Engineer: The site on this acylphosphatase poses a mixed chemical problem. Hydrophobic side chains lie among arginines and glutamates, across a helix and an exposed strand edge, so a nanobody must cover greasy surface while accommodating charges and backbone hydrogen bonds.

The target sequence is: MRHFDIQVYGRVQGVGFRFAARKEARKLGLRGWVSNEMDGSVRAAVEGPEDRCYAFIRWCRQGPGYSWVERIEIGEASCRGLGVFSIR

The starting nanobody is: QVQLQESGGGLVQAGGSLTLSCAVSGLTSKPLQLGWFRQAPGKEREFVAAISTLLDETYYTDSVKGRFTISRDNAKNTVFLQMNSLKPEDTAVYYCAASKYYMGGGRLREEKVNYWGQGTQVTVSS

Predicted starting complex, target first:
């Protein structure tokens, strides 16, 4: 069980990113959340098996649909017992 | 515990090549970024190169671009620094570094390093 904090920069708000992220995270069986940030970035937290967390991070780096991902920041932290993956 | 062990340092003439290796051992947590720093006598330790363990994105300080190549072997948790066209200015102790943080498109910052190796001496004679 691993925990990653993720921040995605680029044209990532207003393009369906959060809805796609929830769908992908739930498909991968990950817990956590995704949120739009005031600086125009998208922030997420994921908890789950290492390989599933990595798949989600790679998915975020690619960017779904109409998004355009400029860069991504990732940090590992201790698990917090996050709930079902939700949009915040 | 994550431990980093460098090897491959030594004495080489200007224009020569060396390959540094860093074996990463640890029990529970793989780093998100691996890299190399160096410290010349009388100078502060400086960033050389980094690679993300997840995305395989690389970054180099300007003075080594085109001469140094960072790579890794995921199966063996080893990071390499191939150093070609060595110059006397490259003389330094080279340190392997690992971080639980990844800053996309950026170098590994020293304050973000979680684990350091002991260092290996590279000496480039004129």
């Amino acid at each position: 069980m691993r925990h990653f904090d993720i921040q995605v920069y680029g044209r990532v708000q207003g393009v369906g990113f959060r809805f796609a992220a929830r769908k992908e995270a739930r498909k991968l069986g990950l817990r956590g959340w995704v949120s739009n940030e005031m600086d125009g970035s998208v922030r997420a937290a994921v908890e789950g098996p290492e390989d599933r967390c990595y798949a989600f991070i790679r998915w975020c780096r690619q960017g779904p649909g109409y998004s355009w991902v400029e860069r991504i920041e990732i940090g590992e932290a201790s698990c917090r017992g996050l709930g079902v993956f939700s949009i915040r | 515990q994550v431990q980093l062990q460098e090897s491959g340092g030594g004495l080489v003439q200007a224009g020569g090549s060396l390959t540094l290796s860093c074996a990463v051992s640890g029990l529970t947590s793989k780093p998100l970024q691996l890299g190399w720093f160096r410290q010349a006598p009388g100078k502060e330790r400086e960033f050389v190169a980094a690679i993300s363990t997840l995305l395989d994105e690389t970054y180099y300080t300007d003075s080594v671009k085109g001469r140094f190549t960072i790579s890794r072997d995921n199966a063996k948790n080893t990071v390499f620094l191939q150093m070609n066209s060595l110059k006397p200015e490259d003389t330094a102790v080279y340190y392997c570094a690992a971080s639980k943080y990844y800053m996309g498109g950026g170098r590994l910052r020293e304050e973000k390093v979680n684990y350091w190796g002991q260092g290996t001496q590279v000496t480039v004679s004129s």

Analyst: All structures and outcomes here are computed, so every effect on binding is a prediction. Numbering runs sequentially along each chain, without an antibody scheme. Substitutions are always in the binder, and each design is compared with the parent sequence, the best so far.

Engineer: In CDR3, Tyr101 hydrogen-bonds to target Glu73 and rests on Ile74, Met103 lies against Glu73, and Gly104 pairs with the Ile72 backbone. If Y101G, M103K and G104V were the only differences, would predicted binding remain the same?

Analyst: No, it would decrease sharply, and no reliable pose emerges. Removing a ring and crowding a glycine position may disrupt the loop's fit along the strand.

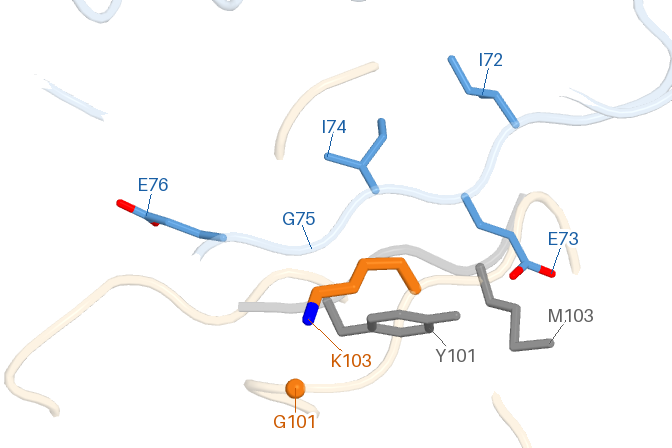
Y101G and M103K beside target Ile72 to Glu76, with old side chains gray, new ones orange and target residues blue. In every panel, a dashed line is a polar contact in that particular model; some don't hold up in repeat predictions, and the text doesn't count them.

Engineer: Lys100 pairs with the backbone of target Glu76, while Gly105 and Lys112 have no steady contact. Do K100L, G105F and K112V undermine what the parent sequence does well?

Analyst: Yes, predicted binding falls. Phe105 reaches target Arg71 and Val112 stays clear, but Leu100 only grazes Gly75 and Glu76, and binder Leu32 leaves target Phe4. The losses may outweigh the new ring contact.

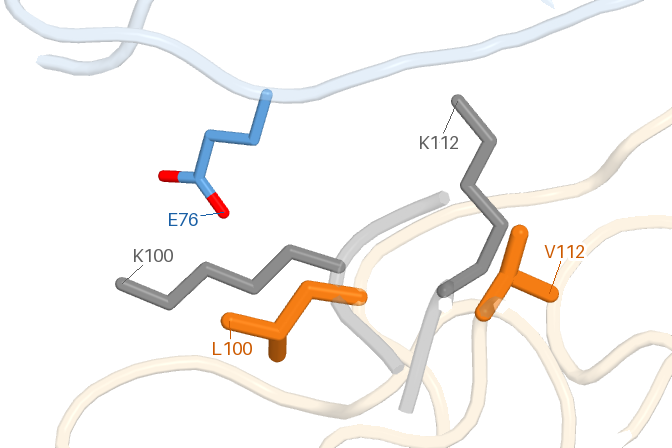
K100L and K112V, with target Glu76.

Engineer: Ser29 in CDR1 brushes target Arg2 and Glu76, Leu55 in CDR2 leans on Arg58 and Arg61, and Tyr102 meets Ile74 through both backbone and side chain. State how S29W, L55S and Y102D alter the interaction.

Analyst: The modelled interaction is greatly diminished, with no trustworthy placement. Two large contact residues become small and polar, which probably uncovers hydrophobic surface.

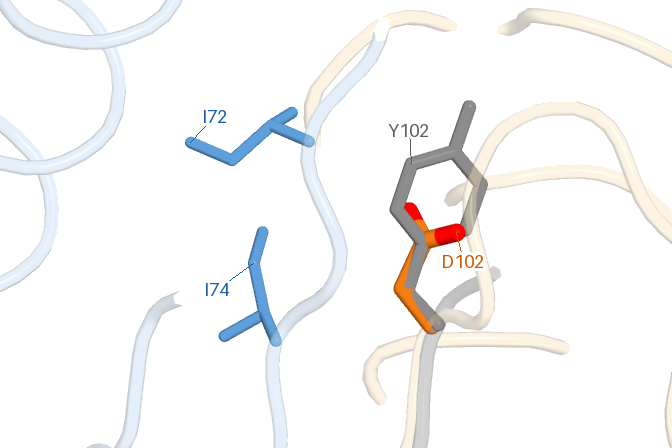
Y102D near target Ile72 and Ile74.

Engineer: L55P replaces the leucine against the target's helix arginines, K100R the residue paired with Glu76, and Y101K the tyrosine on Glu73 and Ile74. Is this design better, worse or the same?

Analyst: Far worse in the prediction, and its pose is uncertain. Proline could distort CDR2, though its effect is not isolated.

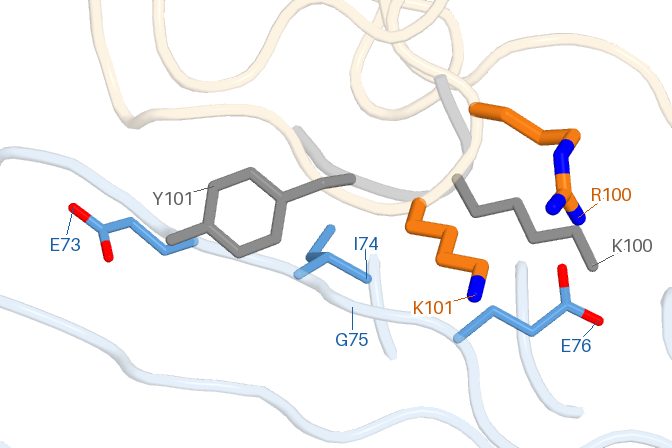
K100R and Y101K along target Glu73 to Glu76.

Engineer: If Y101R alone replaced that tyrosine on target Glu73 and Ile74, would binding remain the same?

Analyst: No, it is predicted to increase, and Y101R enters the parent sequence. Yet Arg101 only skims target Ile74, and the binder loses its Leu32 contact with Phe4 and its Lys100 backbone bond to Glu76. These contacts do not explain the gain.

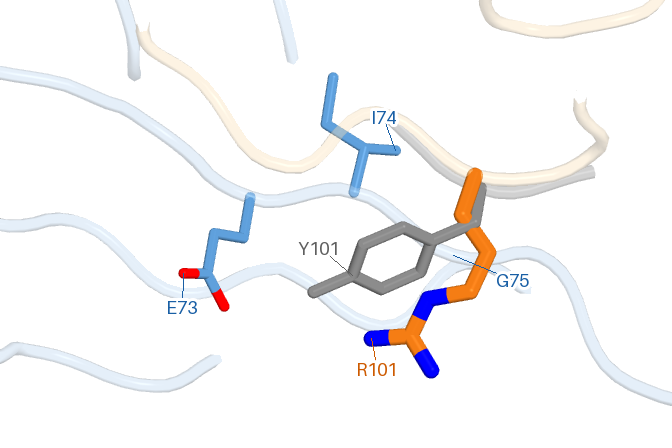
Y101R beside target Glu73, Ile74 and Gly75.

Engineer: Gln33 has no steady contact, Leu54 sits on target Tyr54 and Ile57 with a backbone hydrogen bond to Arg58, and Gly105 grazes Arg71. Do Q33N, L54V and G105Y undermine the parent sequence?

Analyst: No, predicted binding keeps pace, and the parent sequence stays. Val54 retains leucine's contacts and Tyr105 settles against target Arg71. The Phe4 and Glu76 contacts return, but binder Met103 leaves Glu73, so gains and losses may cancel.

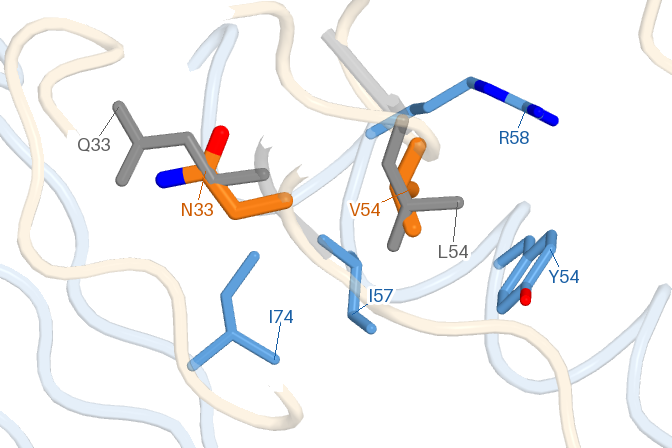
Q33N and L54V, with target Tyr54, Ile57, Arg58 and Ile74.

Engineer: Leu54 and Leu55 cover the target helix from Tyr54 to Arg61, and Met103 touches Glu73. State how L54T, L55E and M103K alter the interaction.

Analyst: It is greatly diminished in the prediction, with no dependable pose. Glutamate and lysine look complementary to their target neighbors, but opposite charges apparently cannot replace the nonpolar cover.

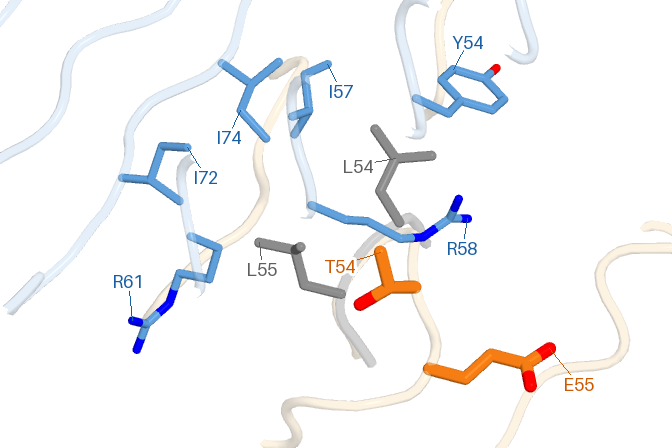
L54T and L55E laid onto the earlier design's pose, near target Tyr54, Ile57, Arg58 and Arg61.

Engineer: Take L54V on the target helix and G105Y at the glycine grazing Arg71, now with K112N at a position without steady contact. Better, worse or the same?

Analyst: Better, as computed, and all three join the parent sequence. Val54 rests on target Tyr54, Ile57 and Arg58, while Tyr105 both lies against Arg71 and hydrogen-bonds to it, a plausible source of the gain. The earlier, level design had Q33N instead of K112N; neither position holds the target, so any influence is probably indirect.

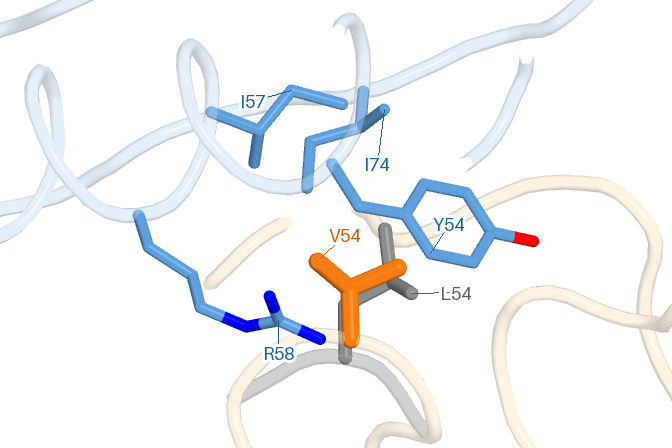
L54V against target Tyr54, Ile57, Arg58 and Ile74.

Engineer: Ser29 brushes target Arg2 and Glu76, Leu32 covers Phe4, Ile74 and Gly75, and Arg101 skims Ile74. With only S29E, L32Y and R101K changed, would predicted binding remain the same?

Analyst: No, it would drop steeply, and the binder finds no convincing position. Tyrosine may fit poorly in leucine's space, and keeping a positive charge at 101 does not rescue the combination.

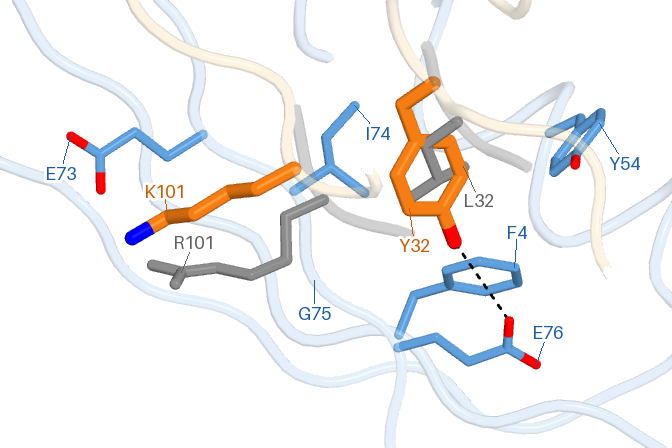
L32Y and R101K, with target Phe4, Tyr54 and Glu73 to Glu76.

Engineer: Tyr102 holds target Ile74, Met103 touches Glu73 and hydrogen-bonds to Arg71 through backbone, and Tyr105 engages Arg71. Do Y102M, M103K and Y105D undermine this arrangement?

Analyst: Yes, severely, according to the prediction. Met102 keeps only the backbone pairing, and Asp105 loses the target. Lys103 still touches target Glu73, which gains a bond from binder Gly104, but loses the Arg71 bond. Giving up both rings is a likely cost.

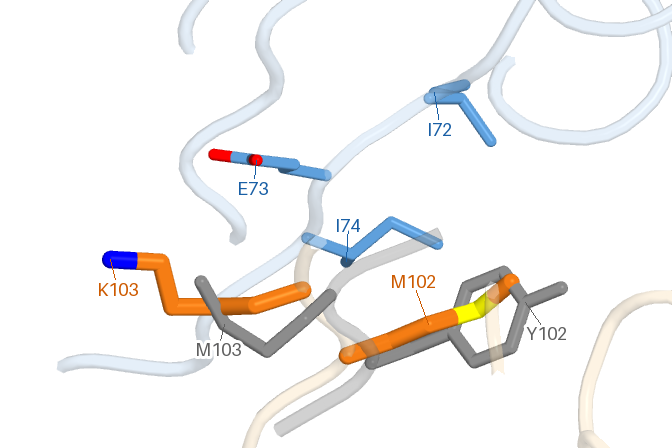
Y102M and M103K beside target Ile72, Glu73 and Ile74.

Engineer: Ser29 lightly touches target Arg2 and Glu76, Lys30 grazes Arg2, Glu50 and Tyr54, and Leu32 covers Phe4, Ile74 and Gly75. State how S29D, K30R and L32Y alter the interaction.

Analyst: The computed interaction is greatly diminished. Arg30 forms a salt bridge with target Glu50 and Tyr32 hydrogen-bonds to Glu76, but Asp29 disengages and binder Met103 loses its Arg71 bond. Tyr32 keeps Phe4 yet leaves Ile74 and Gly75, suggesting that new polar links cannot repay lost packing.

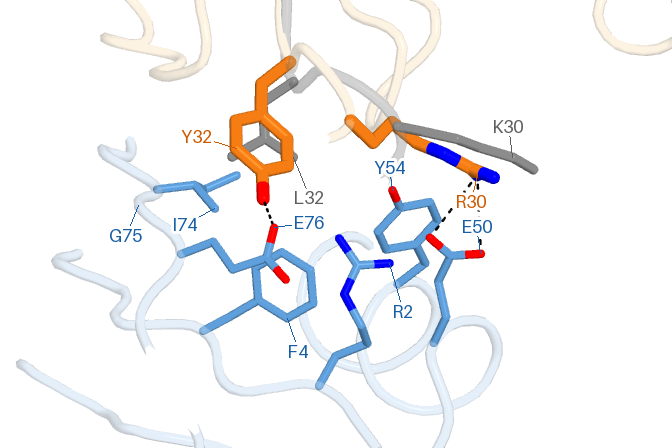
K30R and L32Y, with target Arg2, Phe4, Glu50, Ile74 and Glu76.

Engineer: Arg101 skims target Ile74, Tyr102 holds it, and Met103 meets Arg71 and Glu73. Is a design with R101D, Y102M and M103E better, worse or the same?

Analyst: Predicted to be far worse. Met102 preserves both Ile74 contacts, but Asp101 and Glu103 hardly touch the strand. Repulsion from target Glu73 and Glu76 is a reasonable inference.

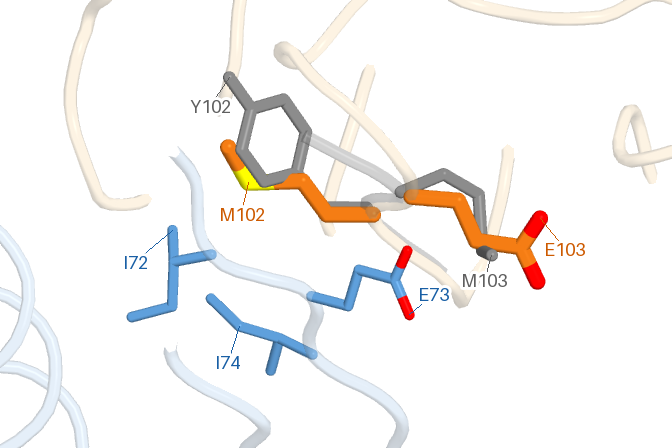
Y102M and M103E beside target Ile72, Glu73 and Ile74.

Engineer: S29K changes the serine near target Arg2 and Glu76, L32I the leucine on Phe4, Ile74 and Gly75, and L55Y the leucine on Arg58 and Arg61. Would predicted binding remain the same?

Analyst: No, it would decrease greatly. Ile32 and Tyr55 keep their partners, Lys29 forms a salt bridge with target Glu76, and hydrogen bonds appear elsewhere, although binder Met103 loses its Arg71 bond. The contacts do not account for so large a fall.

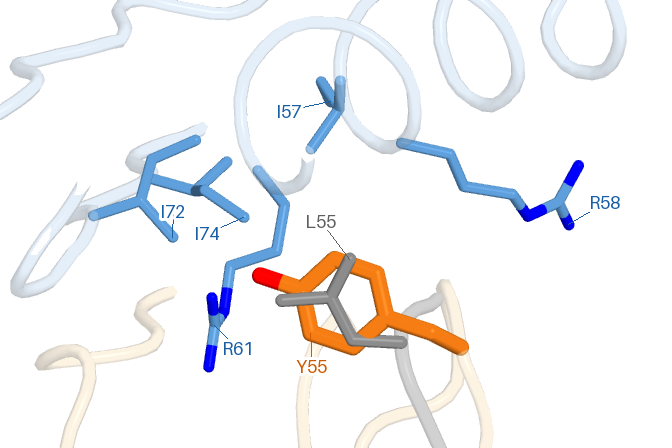
L55Y among target Ile57, Arg58, Arg61, Ile72 and Ile74.

Engineer: Leu55 leans on target Arg58 and Arg61, Tyr102 holds Ile74, and Gly104 brushes Arg71 and Ile72. Do L55Y, Y102S and G104K undermine the parent sequence?

Analyst: Yes, the predicted loss is large. Tyr55 reaches further, to target Ile57, Ile72 and Ile74, but Ser102 keeps only the backbone pairing. Lys104 pairs with the Ile72 backbone while bringing its charge close to Arg61. Repulsion and lost packing probably both contribute.

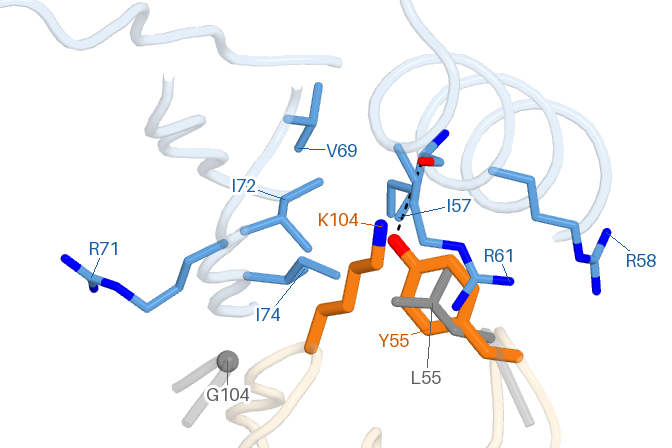
L55Y and G104K near target Ile57, Arg58, Arg61, Ile72 and Ile74.

Engineer: Ser29 lies loosely by target Arg2 and Glu76, Arg101 by Ile74, and Gly104 by Arg71 and Ile72. State how S29N, R101T and G104S alter the interaction.

Analyst: It is predicted to be diminished. Asn29 hydrogen-bonds to target Glu76 and Ser104 to the Ile72 backbone, while Thr101 only grazes the strand and binder Met103 loses its Arg71 bond. Giving up Arg101, favorable when introduced alone, may outweigh the added bonds.

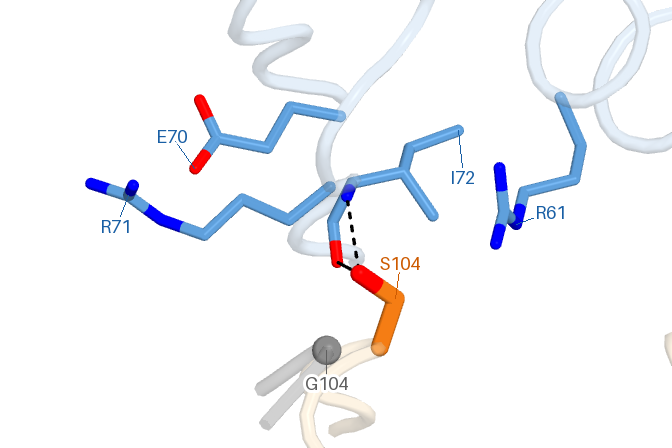
G104S near target Arg61, Glu70, Arg71 and Ile72.

Engineer: Val54 sits on target Tyr54, Ile57 and Arg58, Met103 meets Arg71 and Glu73, and Asn114 has no steady contact. Are V54I, M103Y and N114D together better, worse or the same?

Analyst: Better in the prediction, so all three enter the parent sequence. Ile54 keeps target Tyr54, Ile57 and the Arg58 hydrogen bond, Tyr103 keeps the Arg71 bond, and Asp114 stays clear. Binder Arg101 now rests on target Gly75. A subtly improved fit is possible, but no single substitution can be credited.

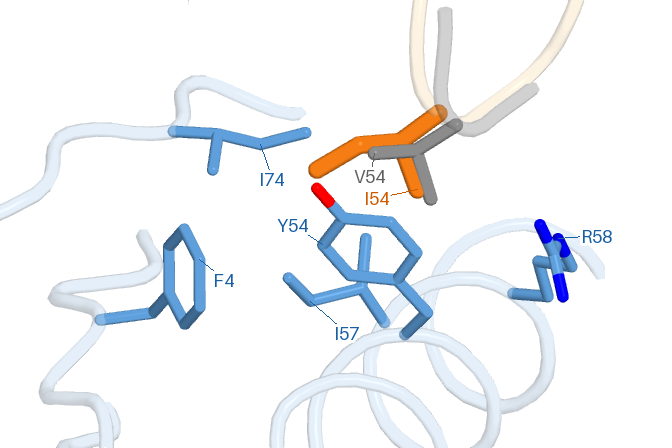
V54I with target Phe4, Tyr54, Ile57, Arg58 and Ile74.

Engineer: Ile54 and Leu55 cover the target helix, and Tyr105 engages Arg71. If I54Q, L55Q and Y105D were the only differences, would predicted binding remain the same?

Analyst: No, it would fall sharply, with no credible pose. Polar replacements probably strip nonpolar cover from both the helix and the arginine's stem.

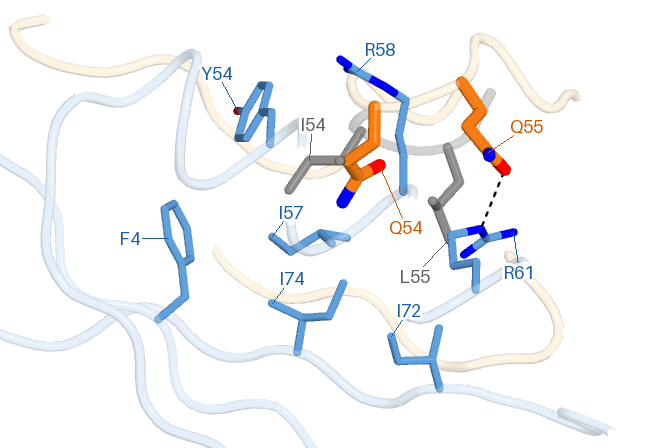
I54Q and L55Q near target Tyr54, Ile57, Arg58 and Arg61.

Engineer: Which design comes out best overall?

Analyst: The one carrying L54I, Y101R, M103Y, G105Y, K112N and N114D. Its predicted binding is far better than the start's, with a confidently modelled interface. Binder Lys30, Glu57 and Arg101 form salt bridges with target Glu50, Arg61 and Glu73, respectively.

Its sequence is: QVQLQESGGGLVQAGGSLTLSCAVSGLTSKPLQLGWFRQAPGKEREFVAAISTILDETYYTDSVKGRFTISRDNAKNTVFLQMNSLKPEDTAVYYCAASKRYYGYGRLREENVDYWGQGTQVTVSS

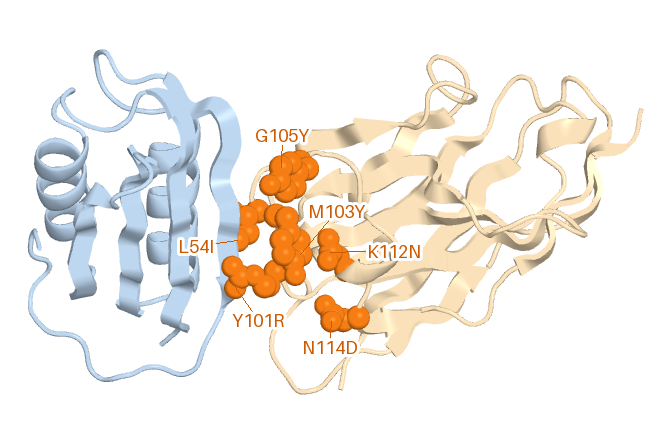
The final complex, with the target pale blue, the binder pale orange and side chains that differ from the start as orange spheres.

Engineer: What does this target want from a binder?

Analyst: The predictions favor aliphatic side chains at binder positions 32, 54 and 55: leucine over target Ile74 and Gly75, isoleucine or a similar residue on Tyr54 and Ile57, and leucine against Arg58 and Arg61. Along the strand, they favor Arg101 near target Glu73, Tyr102 paired with Ile74, and tyrosines at 103 and 105 engaging Arg71, with glycine retained between them.

They disfavor polar replacements at binder 54 and 55, losing the ring at 102, acids at 101 to 103 or 105, and lysine at 103 or 104. Only Y101R is tested alone, so the other preferences are inferred from combinations. Across those designs, extra hydrogen bonds and salt bridges do not improve predicted binding when nonpolar packing is given up.